Mutating a nanobody against a Bacillaceae Ltp-like protein

The target was the putative host cell surface-exposed lipoprotein Ltp-like HTH region domain-containing protein from Bacillaceae.

Target sequence: MWGKTELKIGQIGKVTILSNTNLVKIASNGSLTTVRTLKKGEEYRVYSYKSNHGGLYGVGGGSFVQKNTKVKYETPSKAKLALLKAQSVPREYTAALKTAELYSDMMHMSKAGIYDQLVSEYGEKFPPAAAQYAINNLKVDWKQNALKSAQSYAELMNMSDADIYEQLTSEYGEKFTEAEAQYAIDHL

Starting nanobody, numbered sequentially rather than by an antibody scheme: QVQLQESGGGLVQAGGSLRLTCALSERVSDNFFLGWFRQPPGKEREFVASLFVAIGRTHYTDSVKGRFTISRDNAENTLYLQMNSLKTEDTAVYYCAAGKGYAITYEGNVNYWGQGTQVTVSS

Computed backbone of the complex, before any changes:
Amino acid sequence: MWGKTELKIGQIGKVTILSNTNLVKIASNGSLTTVRTLKKGEEYRVYSYKSNHGGLYGVGGGSFVQKNTKVKYETPSKAKLALLKAQSVPREYTAALKTAELYSDMMHMSKAGIYDQLVSEYGEKFPPAAAQYAINNLKVDWKQNALKSAQSYAELMNMSDADIYEQLTSEYGEKFTEAEAQYAIDHL
Amino acid sequence: QVQLQESGGGLVQAGGSLRLTCALSERVSDNFFLGWFRQPPGKEREFVASLFVAIGRTHYTDSVKGRFTISRDNAENTLYLQMNSLKTEDTAVYYCAAGKGYAITYEGNVNYWGQGTQVTVSS
């Protein structure tokens, strides 16, 4: 909810009428024609903005409210806009992203390894599209994950640097990139 | 090297319960998975259950979901598999497993295997 009305998909703001002004349409020749008078205290959802005629707030149906001192324009908070954007994403995609964040942050897995875990029938069973969305939206320092994985192999398994590099990069191991694995070896 | 030793297998009647125990010789990092696999008579080894302790996630093969529970006792370096409502199809050699990363999807990512314990479910 935002003010007196529910925030709707496609809404970029709202305009409140501070003193009587006109609802207008843009005629074929570019001039403004009055549809009706808007009264003080009325609120309208804004879906678009045009810079013509000093600013026009699109309120639907091809109608506009002119930007001037007779109106107050407000935008939703960044938090409300993020909530609306999140509502347009399928729930399973959001769940895949949150799950990927756990595997990255707590298990220090590679990007490719997380994808495999998300789609596996013996793992999370997300659709590939949801897993791809998760991978595309992760914000992870993959080199740091590689380093933490290498430290585990070195400390707990007493592996040589060469063996750690192979385990980090192998398609049957961690599946880090060579650059990520090399970074990890260099910083052990 | 981490060594794993299973115990708690045996003969049980269908509908019964068993708890398998896997003793680990050393504490493994929280970023390891722990798991159970099984090899039924004349079949290849198959995934049963996994535990990703650091993130609080468990996964089960469909045939055991709701009947088996994987858990661990961190203080004792011990992994458990509680098997309830056992069926004759659960007859197998059960193996404890540990690995780094995402080995629950591919047996080849398992770094450590136990020697196995026999579970036999009679009708």
């Amino acid at each position: 909810m935002w003010g007196k009305t529910e925030l709707k998909i496609g809404q970029i703001g709202k305009v409140t009428i501070l003193s009587n002004t006109n609802l207008v349409k843009i005629a074929s020749n570019g001039s403004l024609t009055t549809v009706r008078t808007l009264k003080k205290g009325e609120e309208y959802r804004v879906y678009s903005y045009k810079s013509n005629h000093g600013g026009l707030y699109g309120v639907g149906g091809g109608s506009f409210v002119q930007k001037n001192t007779k109106v107050k324009y407000e935008t939703p908070s960044k938090a409300k806009l993020a909530l609306l954007k999140a509502q347009s994403v399928p729930r399973e995609y959001t769940a895949a992203l949150k799950t990927a964040e756990l595997y990255s942050d707590m298990m220090h897995m590679s990007k490719a390894g997380i994808y495999d875990q998300l789609v596996s029938e013996y793992g999370e069973k997300f659709p590939p599209a949801a897993a791809q969305y998760a991978i595309n939206n992760l914000k992870v320092d993959w080199k740091q994950n590689a380093l933490k994985s290498a430290q585990s192999y070195a400390e707990l398994m007493n592996m040589s640097d060469a063996d750690i590099y192979e385990q980090l990069t192998s398609e049957y191991g961690e599946k880090f990139t060579e650059a990520e694995a090399q970074y990890a070896i260099d910083h052990l | 090297q981490v060594q794993l030793q299973e115990s708690g297998g045996g003969l049980v009647q269908a509908g019964g319960s068993l708890r398998l125990t896997c003793a680990l010789s050393e504490r493994v990092s929280d970023n390891f998975f722990l798991g159970w696999f099984r090899q039924p008579p004349g079949k290849e080894r198959e995934f049963v259950a996994s535990l990703f302790v650091a993130i609080g996630r468990t996964h089960y093969t469909d045939s055991v979901k709701g009947r088996f529970t994987i858990s661990r006792d961190n203080a004792e370096n011990t992994l458990y598999l509680q098997m309830n409502s056992l069926k004759t199809e659960d007859t197998a050699v059960y193996y404890c497993a540990a690995g780094k990363g995402y080995a629950i999807t591919y047996e080849g990512n398992v770094n450590y295997w136990g020697q196995g314990t026999q579970v036999t479910v009679s009708s």

All structures and outcomes described here were predicted by computation, and none was verified by measurement.

Trial 1 made the mutation N109H in CDR3 of the starting nanobody, which served as the first template, the running best design. It had no reliable pose on the target, so the contacts of Asn109 were unknown. The variant scored below the template. It could not be placed reliably either, leaving no contacts to explain the drop.

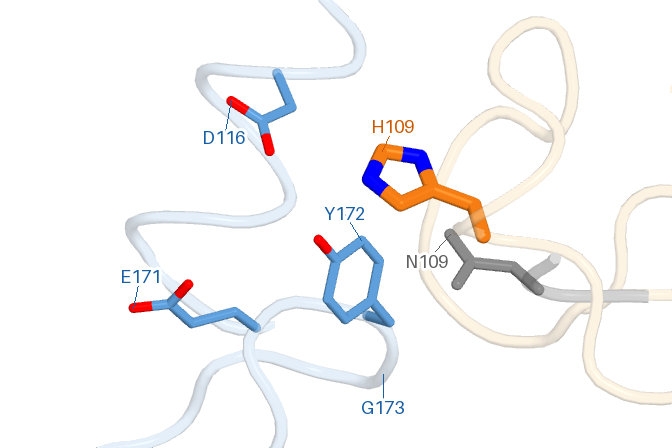
N109H with target Asp116, Glu171, Tyr172 and Gly173, showing the old side chain in gray, the new one in orange and target residues in blue. These views use one predicted model apiece and draw its polar contacts as dashes; the text follows the consensus of the predictions, so the two can differ.

Trial 2, Y106F, removed the hydroxyl from a CDR3 tyrosine whose partners were likewise unknown. Predicted binding was reduced. The pose remained uncertain, and so did the cause.

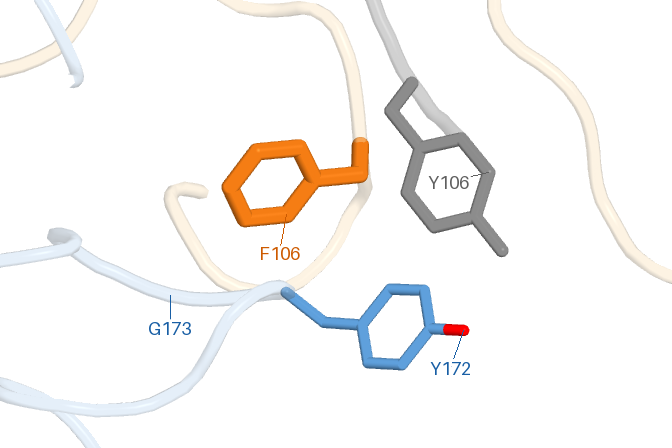
Y106F with target Tyr172 and Gly173.

Trial 3 introduced S29P in CDR1, where the serine had no assignable contacts. This design outperformed the template in silico and replaced it. A credible pose emerged, with Pro29 resting against Leu156 on a target helix. Proline restricts the backbone and offers a nonpolar ring, so it may have both steadied the loop and complemented the leucine.

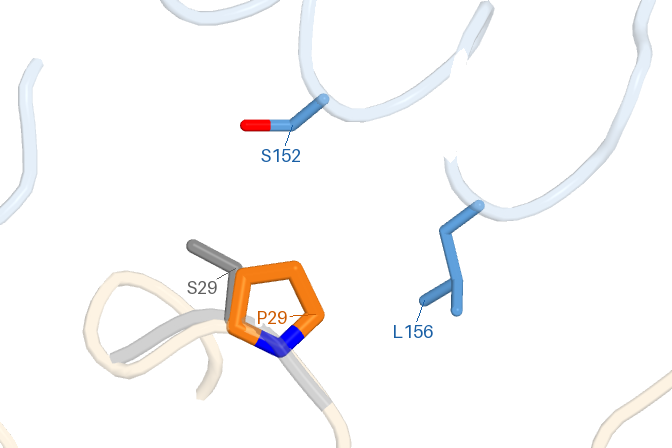
S29P with target Ser152 and Leu156.

Trial 4 combined F52L in CDR2 with G108P and N111V in CDR3. Phe52 had lain against target Tyr103, Met107 and Gln117, Gly108 had grazed target Gln167, Tyr172 and Gly173, and Asn111 had contacted target Met157. The variant underperformed in silico. Its pose was no longer dependable, perhaps because an aromatic ring was lost or CDR3 stiffened, but no mutation could be singled out.

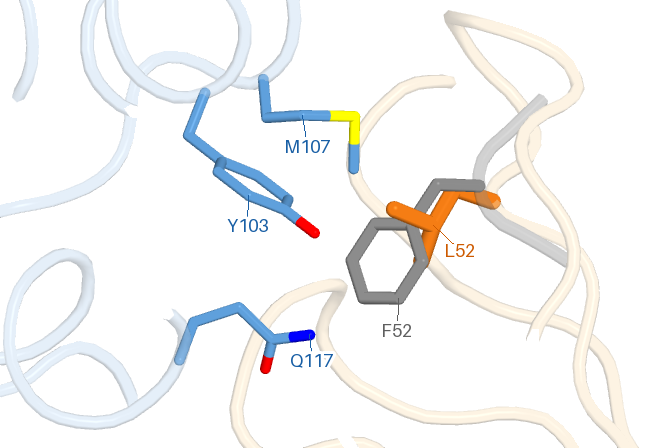
F52L with target Tyr103, Met107 and Gln117.

Trial 5 made I55V in CDR2 along with G101H and I104H in CDR3. Ile55 had sat on a largely hydrophobic helical patch formed by target Leu102, Tyr103, Met106 and Met107. Gly101 had brushed target Met109 and Glu174, while Ile104 had leaned on target Asp116. The result was expected to be a weaker binder. Without a trustworthy pose, the effect of the shorter valine could not be separated from that of the histidines.

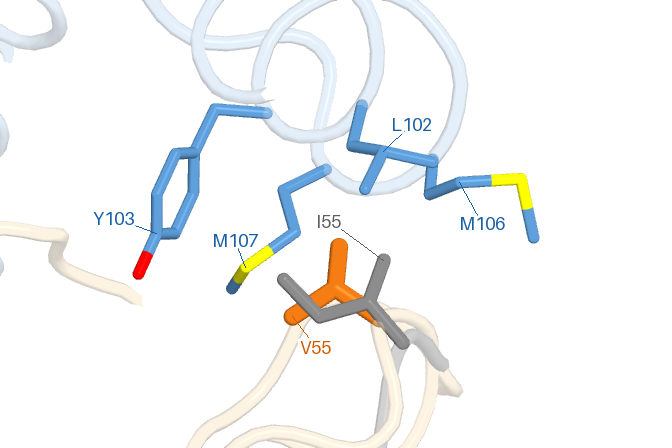
I55V with target Leu102, Tyr103, Met106 and Met107.

Trial 6 tested V28T in CDR1, where the valine had only skimmed target Leu156. Predicted binding was essentially unchanged, and the template was kept. Thr28 found no lasting partner, and the hydrogen bond from binder Asn31 to target His108 disappeared. Neither that bond nor the valine's light contact seemed to contribute much here.

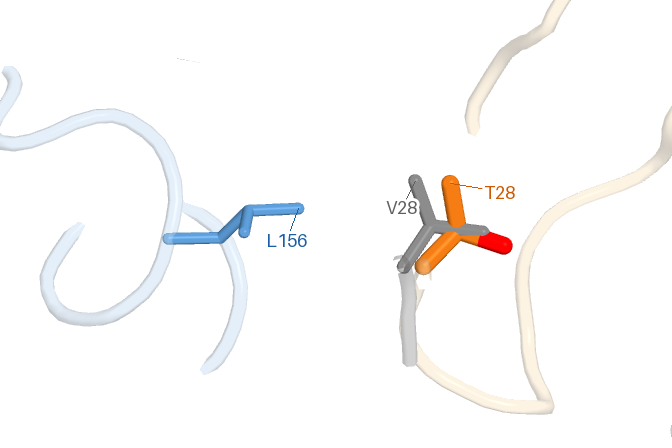
V28T with target Leu156.

Trial 7 made I55Y alone, replacing the isoleucine that met target Leu102, Tyr103, Met106 and Met107. It scored far below the template and lost its defined pose. A plausible inference was that this patch accommodated a compact aliphatic group but not a long aromatic one with a polar tip.

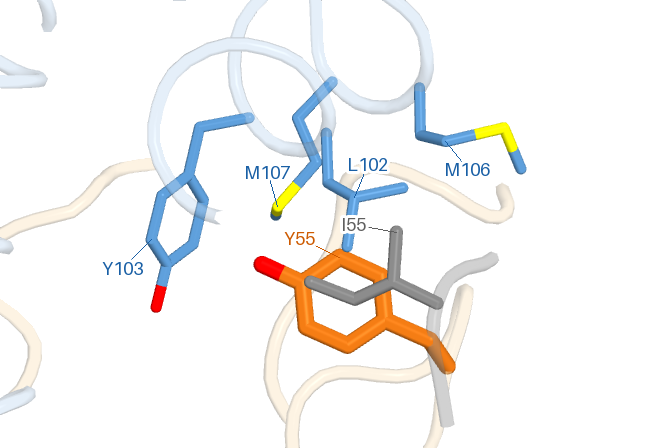
I55Y with target Leu102, Tyr103, Met106 and Met107.

Trial 8 changed the same isoleucine with I55R and added G108N and Y112I in CDR3. Gly108 had lightly touched target Gln167, Tyr172 and Gly173, and Tyr112 had covered target Leu156 and Met157. Predicted binding was greatly reduced, with no reliable pose. A charged arginine would probably suit the hydrophobic patch poorly, although either of the other mutations could also have contributed.

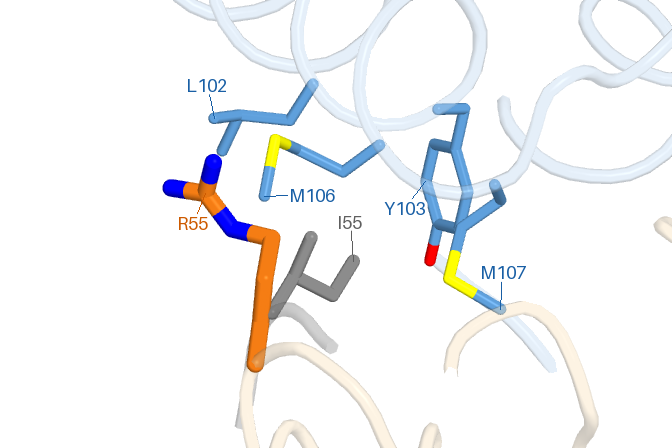
I55R, laid onto the earlier design's pose, with target Leu102, Tyr103, Met106 and Met107.

Trial 9, N111F, replaced the small polar CDR3 side chain that lay against target Met157. The design scored far above the template and took its place, now carrying S29P and N111F. Phe111 kept the methionine contact and also reached target Tyr153. Elsewhere, binder Phe52 gained contact with target Met109. Binder Lys100 met target Ser152 while losing a hydrogen bond to the backbone of target Met107, and binder Tyr102 exchanged contact with target Gln117 for a hydrogen bond to target Asp116. The likeliest reason for the gain was that a phenyl ring buried the tyrosine and methionine surface better than an amide could.

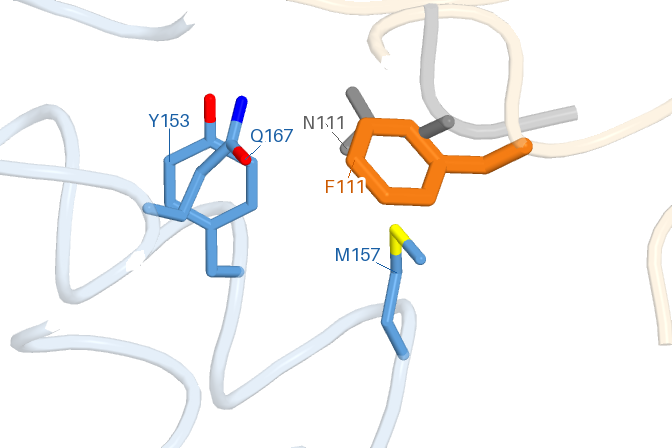
N111F with target Tyr153, Met157 and Gln167.

Trial 10, F52Y, added a hydroxyl to the CDR2 ring nestled among target Tyr103, Met107, Met109 and Gln117. The variant scored about level with the template and was not adopted. Tyr52 stayed against the tyrosine and methionines and formed a hydrogen bond to target Gln117, while binder Tyr102 picked up target Tyr172. The new bond may only have repaid the cost of stripping water from the hydroxyl.

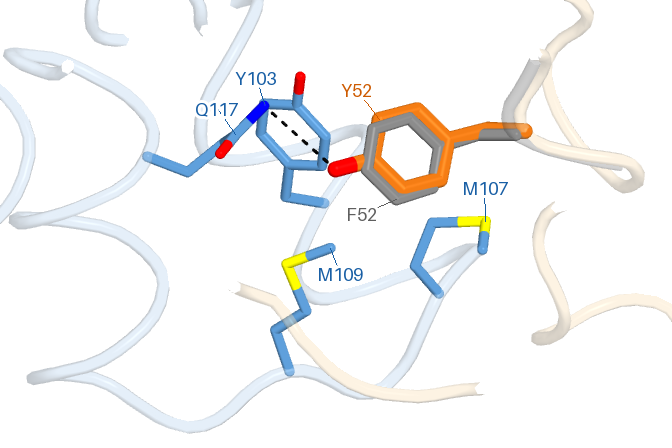
F52Y with target Tyr103, Met107, Met109 and Gln117.

Trial 11 repeated F52Y at that site, together with Y102G and Y106P in CDR3. Tyr102 had contacted target Met109, Gly113, Asp116, Gly173, Glu174 and Lys175, with hydrogen bonds to Asp116 and the backbone of target Glu171. Tyr106 had rested on target Tyr172. Predicted binding was improved, and all three mutations entered the template.

Tyr52 again bonded to target Gln117, but Gly102 only grazed target Met109, Gly113 and Gln117, and Pro106 had no persistent contact. Binder Ala103 settled against target Asp116. Target Gln167 gained a hydrogen bond to the backbone of binder Gly108 and contact with binder Phe111. Meanwhile, binder Asn109 lost its hydrogen bonds to target Gln167 and Tyr172, and binder Thr105 left target Tyr122. Since F52Y alone had been neutral, the gain probably required one or both CDR3 mutations, perhaps because the loop could sit with less strain. An extensively engaged side chain had turned out to be dispensable in this combination.

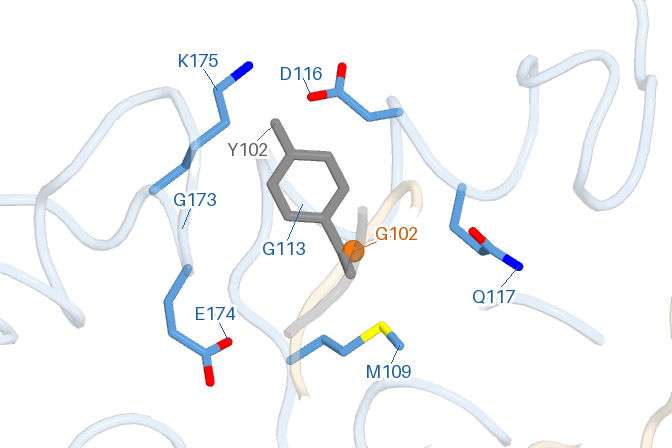
Y102G with target Met109, Gly113, Asp116, Gln117, Gly173, Glu174 and Lys175.

Trial 12 placed G101F, I104L and G108P in CDR3. Gly101 had been in glancing contact with target Met109 and Glu174, as had Ile104 with target Gln117, while Gly108 had made its backbone hydrogen bond to target Gln167. The variant underperformed by a wide margin in silico. Phe101 pressed against target Met109, Gly173 and Glu174, Leu104 just reached target Tyr122, and Pro108 lay on target Tyr172 without the glycine's bond. Binder Asn31, Tyr52 and Ala103 lost their respective interactions with target His108, Met109 and Asp116. Replacing the glycines may have distorted the loop, though the mutations were not tested separately.

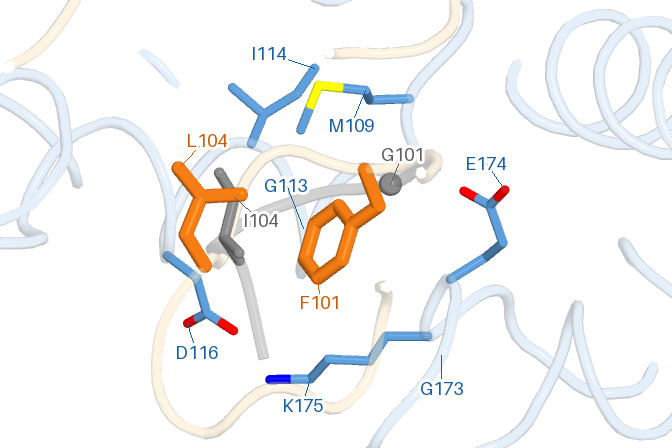
G101F and I104L with target residues including Met109, Asp116, Gly173 and Glu174.

Trial 13 shrank three side chains through F32L in CDR1 and Y52L and I55V in CDR2. Phe32 had touched target Leu156, Tyr52 had engaged target Tyr103, Met107, Met109 and Gln117, and Ile55 had occupied its helical patch. A much weaker binder was predicted. Leu32 and Val55 kept the same partners, but Leu52 retained only target Tyr103 and Met107. Binder Val2, Pro29 and Asn31 lost their respective interactions with target Leu156, Ser152 and His108, although binder Pro106 gained target Tyr122. Together, the smaller side chains probably filled the interface less completely.

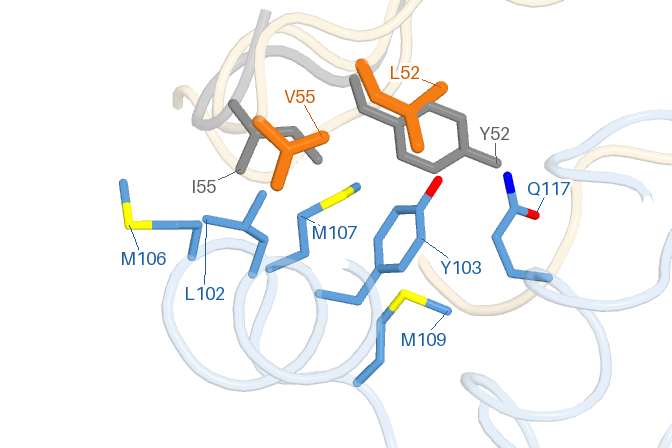
I55V and Y52L with target Leu102, Tyr103, Met106, Met107, Met109 and Gln117.

Trial 14 made K100H in CDR3. Lys100 had run along target Ser149 and Tyr153, forming a hydrogen bond with the serine and a salt bridge with target Glu174. Predicted binding fell sharply. His100 still touched Ser149 and Tyr153 and formed hydrogen bonds to Tyr153 and Glu174, but the salt bridge was gone. So were the links from binder Asn31 to target His108 and from binder Tyr52 to target Met109. A shorter, mostly neutral histidine apparently could not replace the reach and charge of lysine.

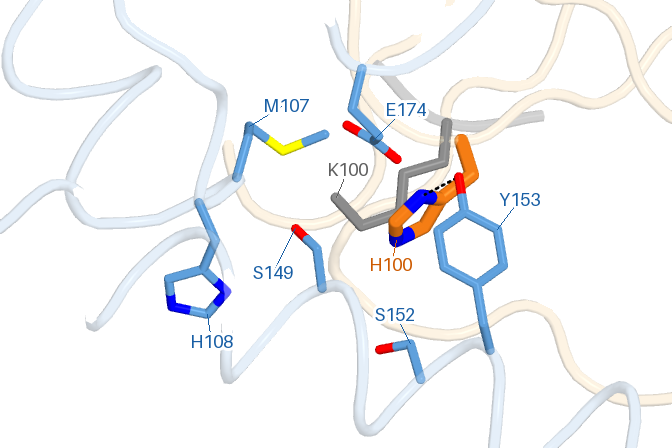
K100H with target residues including Ser149, Tyr153 and Glu174.

Trial 15, G101R, put a long charged side chain where the CDR3 glycine had scarcely met target Met109 and Glu174. The design scored far below the template. Arg101 nevertheless contacted target Met109, Gly113 and Glu174, with a salt bridge to target Asp116 and a hydrogen bond to the backbone of target Gly173. Binder Pro106 gained target Tyr122, while binder Gly108 lost its bond to target Gln167. These contacts alone did not explain the drop. Position 101 may have needed the small size or backbone freedom of glycine, consistent with the combinations that had placed histidine or phenylalanine there.

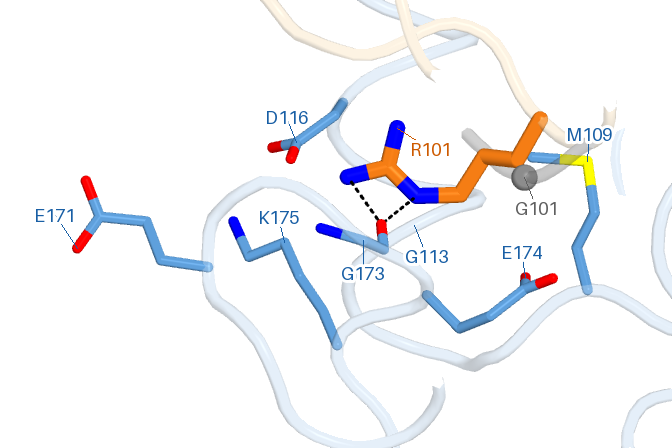
G101R with target residues including Met109, Gly113, Asp116, Gly173 and Glu174.

The best design overall came from trial 11 and carried S29P, F52Y, Y102G, Y106P and N111F. It had a confidently modelled interface and was expected to be a much stronger binder than the starting nanobody.

Final sequence: QVQLQESGGGLVQAGGSLRLTCALSERVPDNFFLGWFRQPPGKEREFVASLYVAIGRTHYTDSVKGRFTISRDNAENTLYLQMNSLKTEDTAVYYCAAGKGGAITPEGNVFYWGQGTQVTVSS

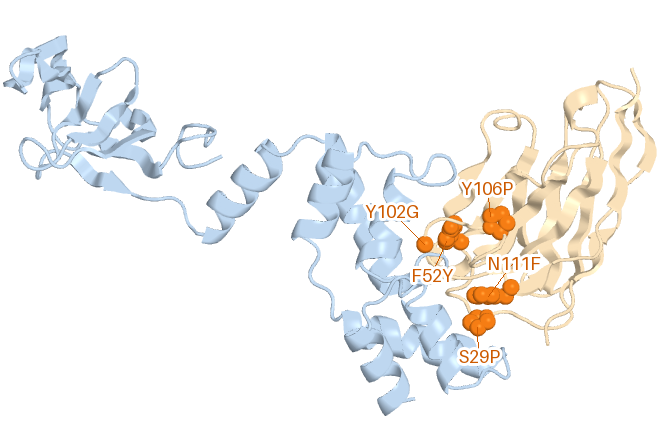
The whole final complex, with the target in pale blue, the binder in pale orange and the side chains that differ from the start as orange spheres.

Taken together, the predictions favored nonpolar coverage of two helical patches on the target. Around target Tyr153, Leu156 and Met157, they favored proline at binder position 29 and especially phenylalanine at 111, alongside binder Val2, Val28, Phe32 and Tyr112. Around target Leu102, Tyr103, Met106 and Met107, they favored isoleucine at binder position 55 and an aromatic ring at 52, where phenylalanine and tyrosine did about equally well. The best-supported polar requirement was binder Lys100, paired with target Glu174. Salt bridges from binder Arg57 to target Glu124 and from binder Asp62 to target Lys125 were also modelled but never tested.

Within CDR3, the predictions favored keeping Gly101 and adopting Gly102 and Pro106, the latter two tested only together and with Tyr52. They argued directly against tyrosine at binder position 55, histidine at 100 and arginine at 101. On the weaker evidence of combined mutations, they also argued against replacing binder Gly108 or shrinking the side chains that covered the two hydrophobic patches.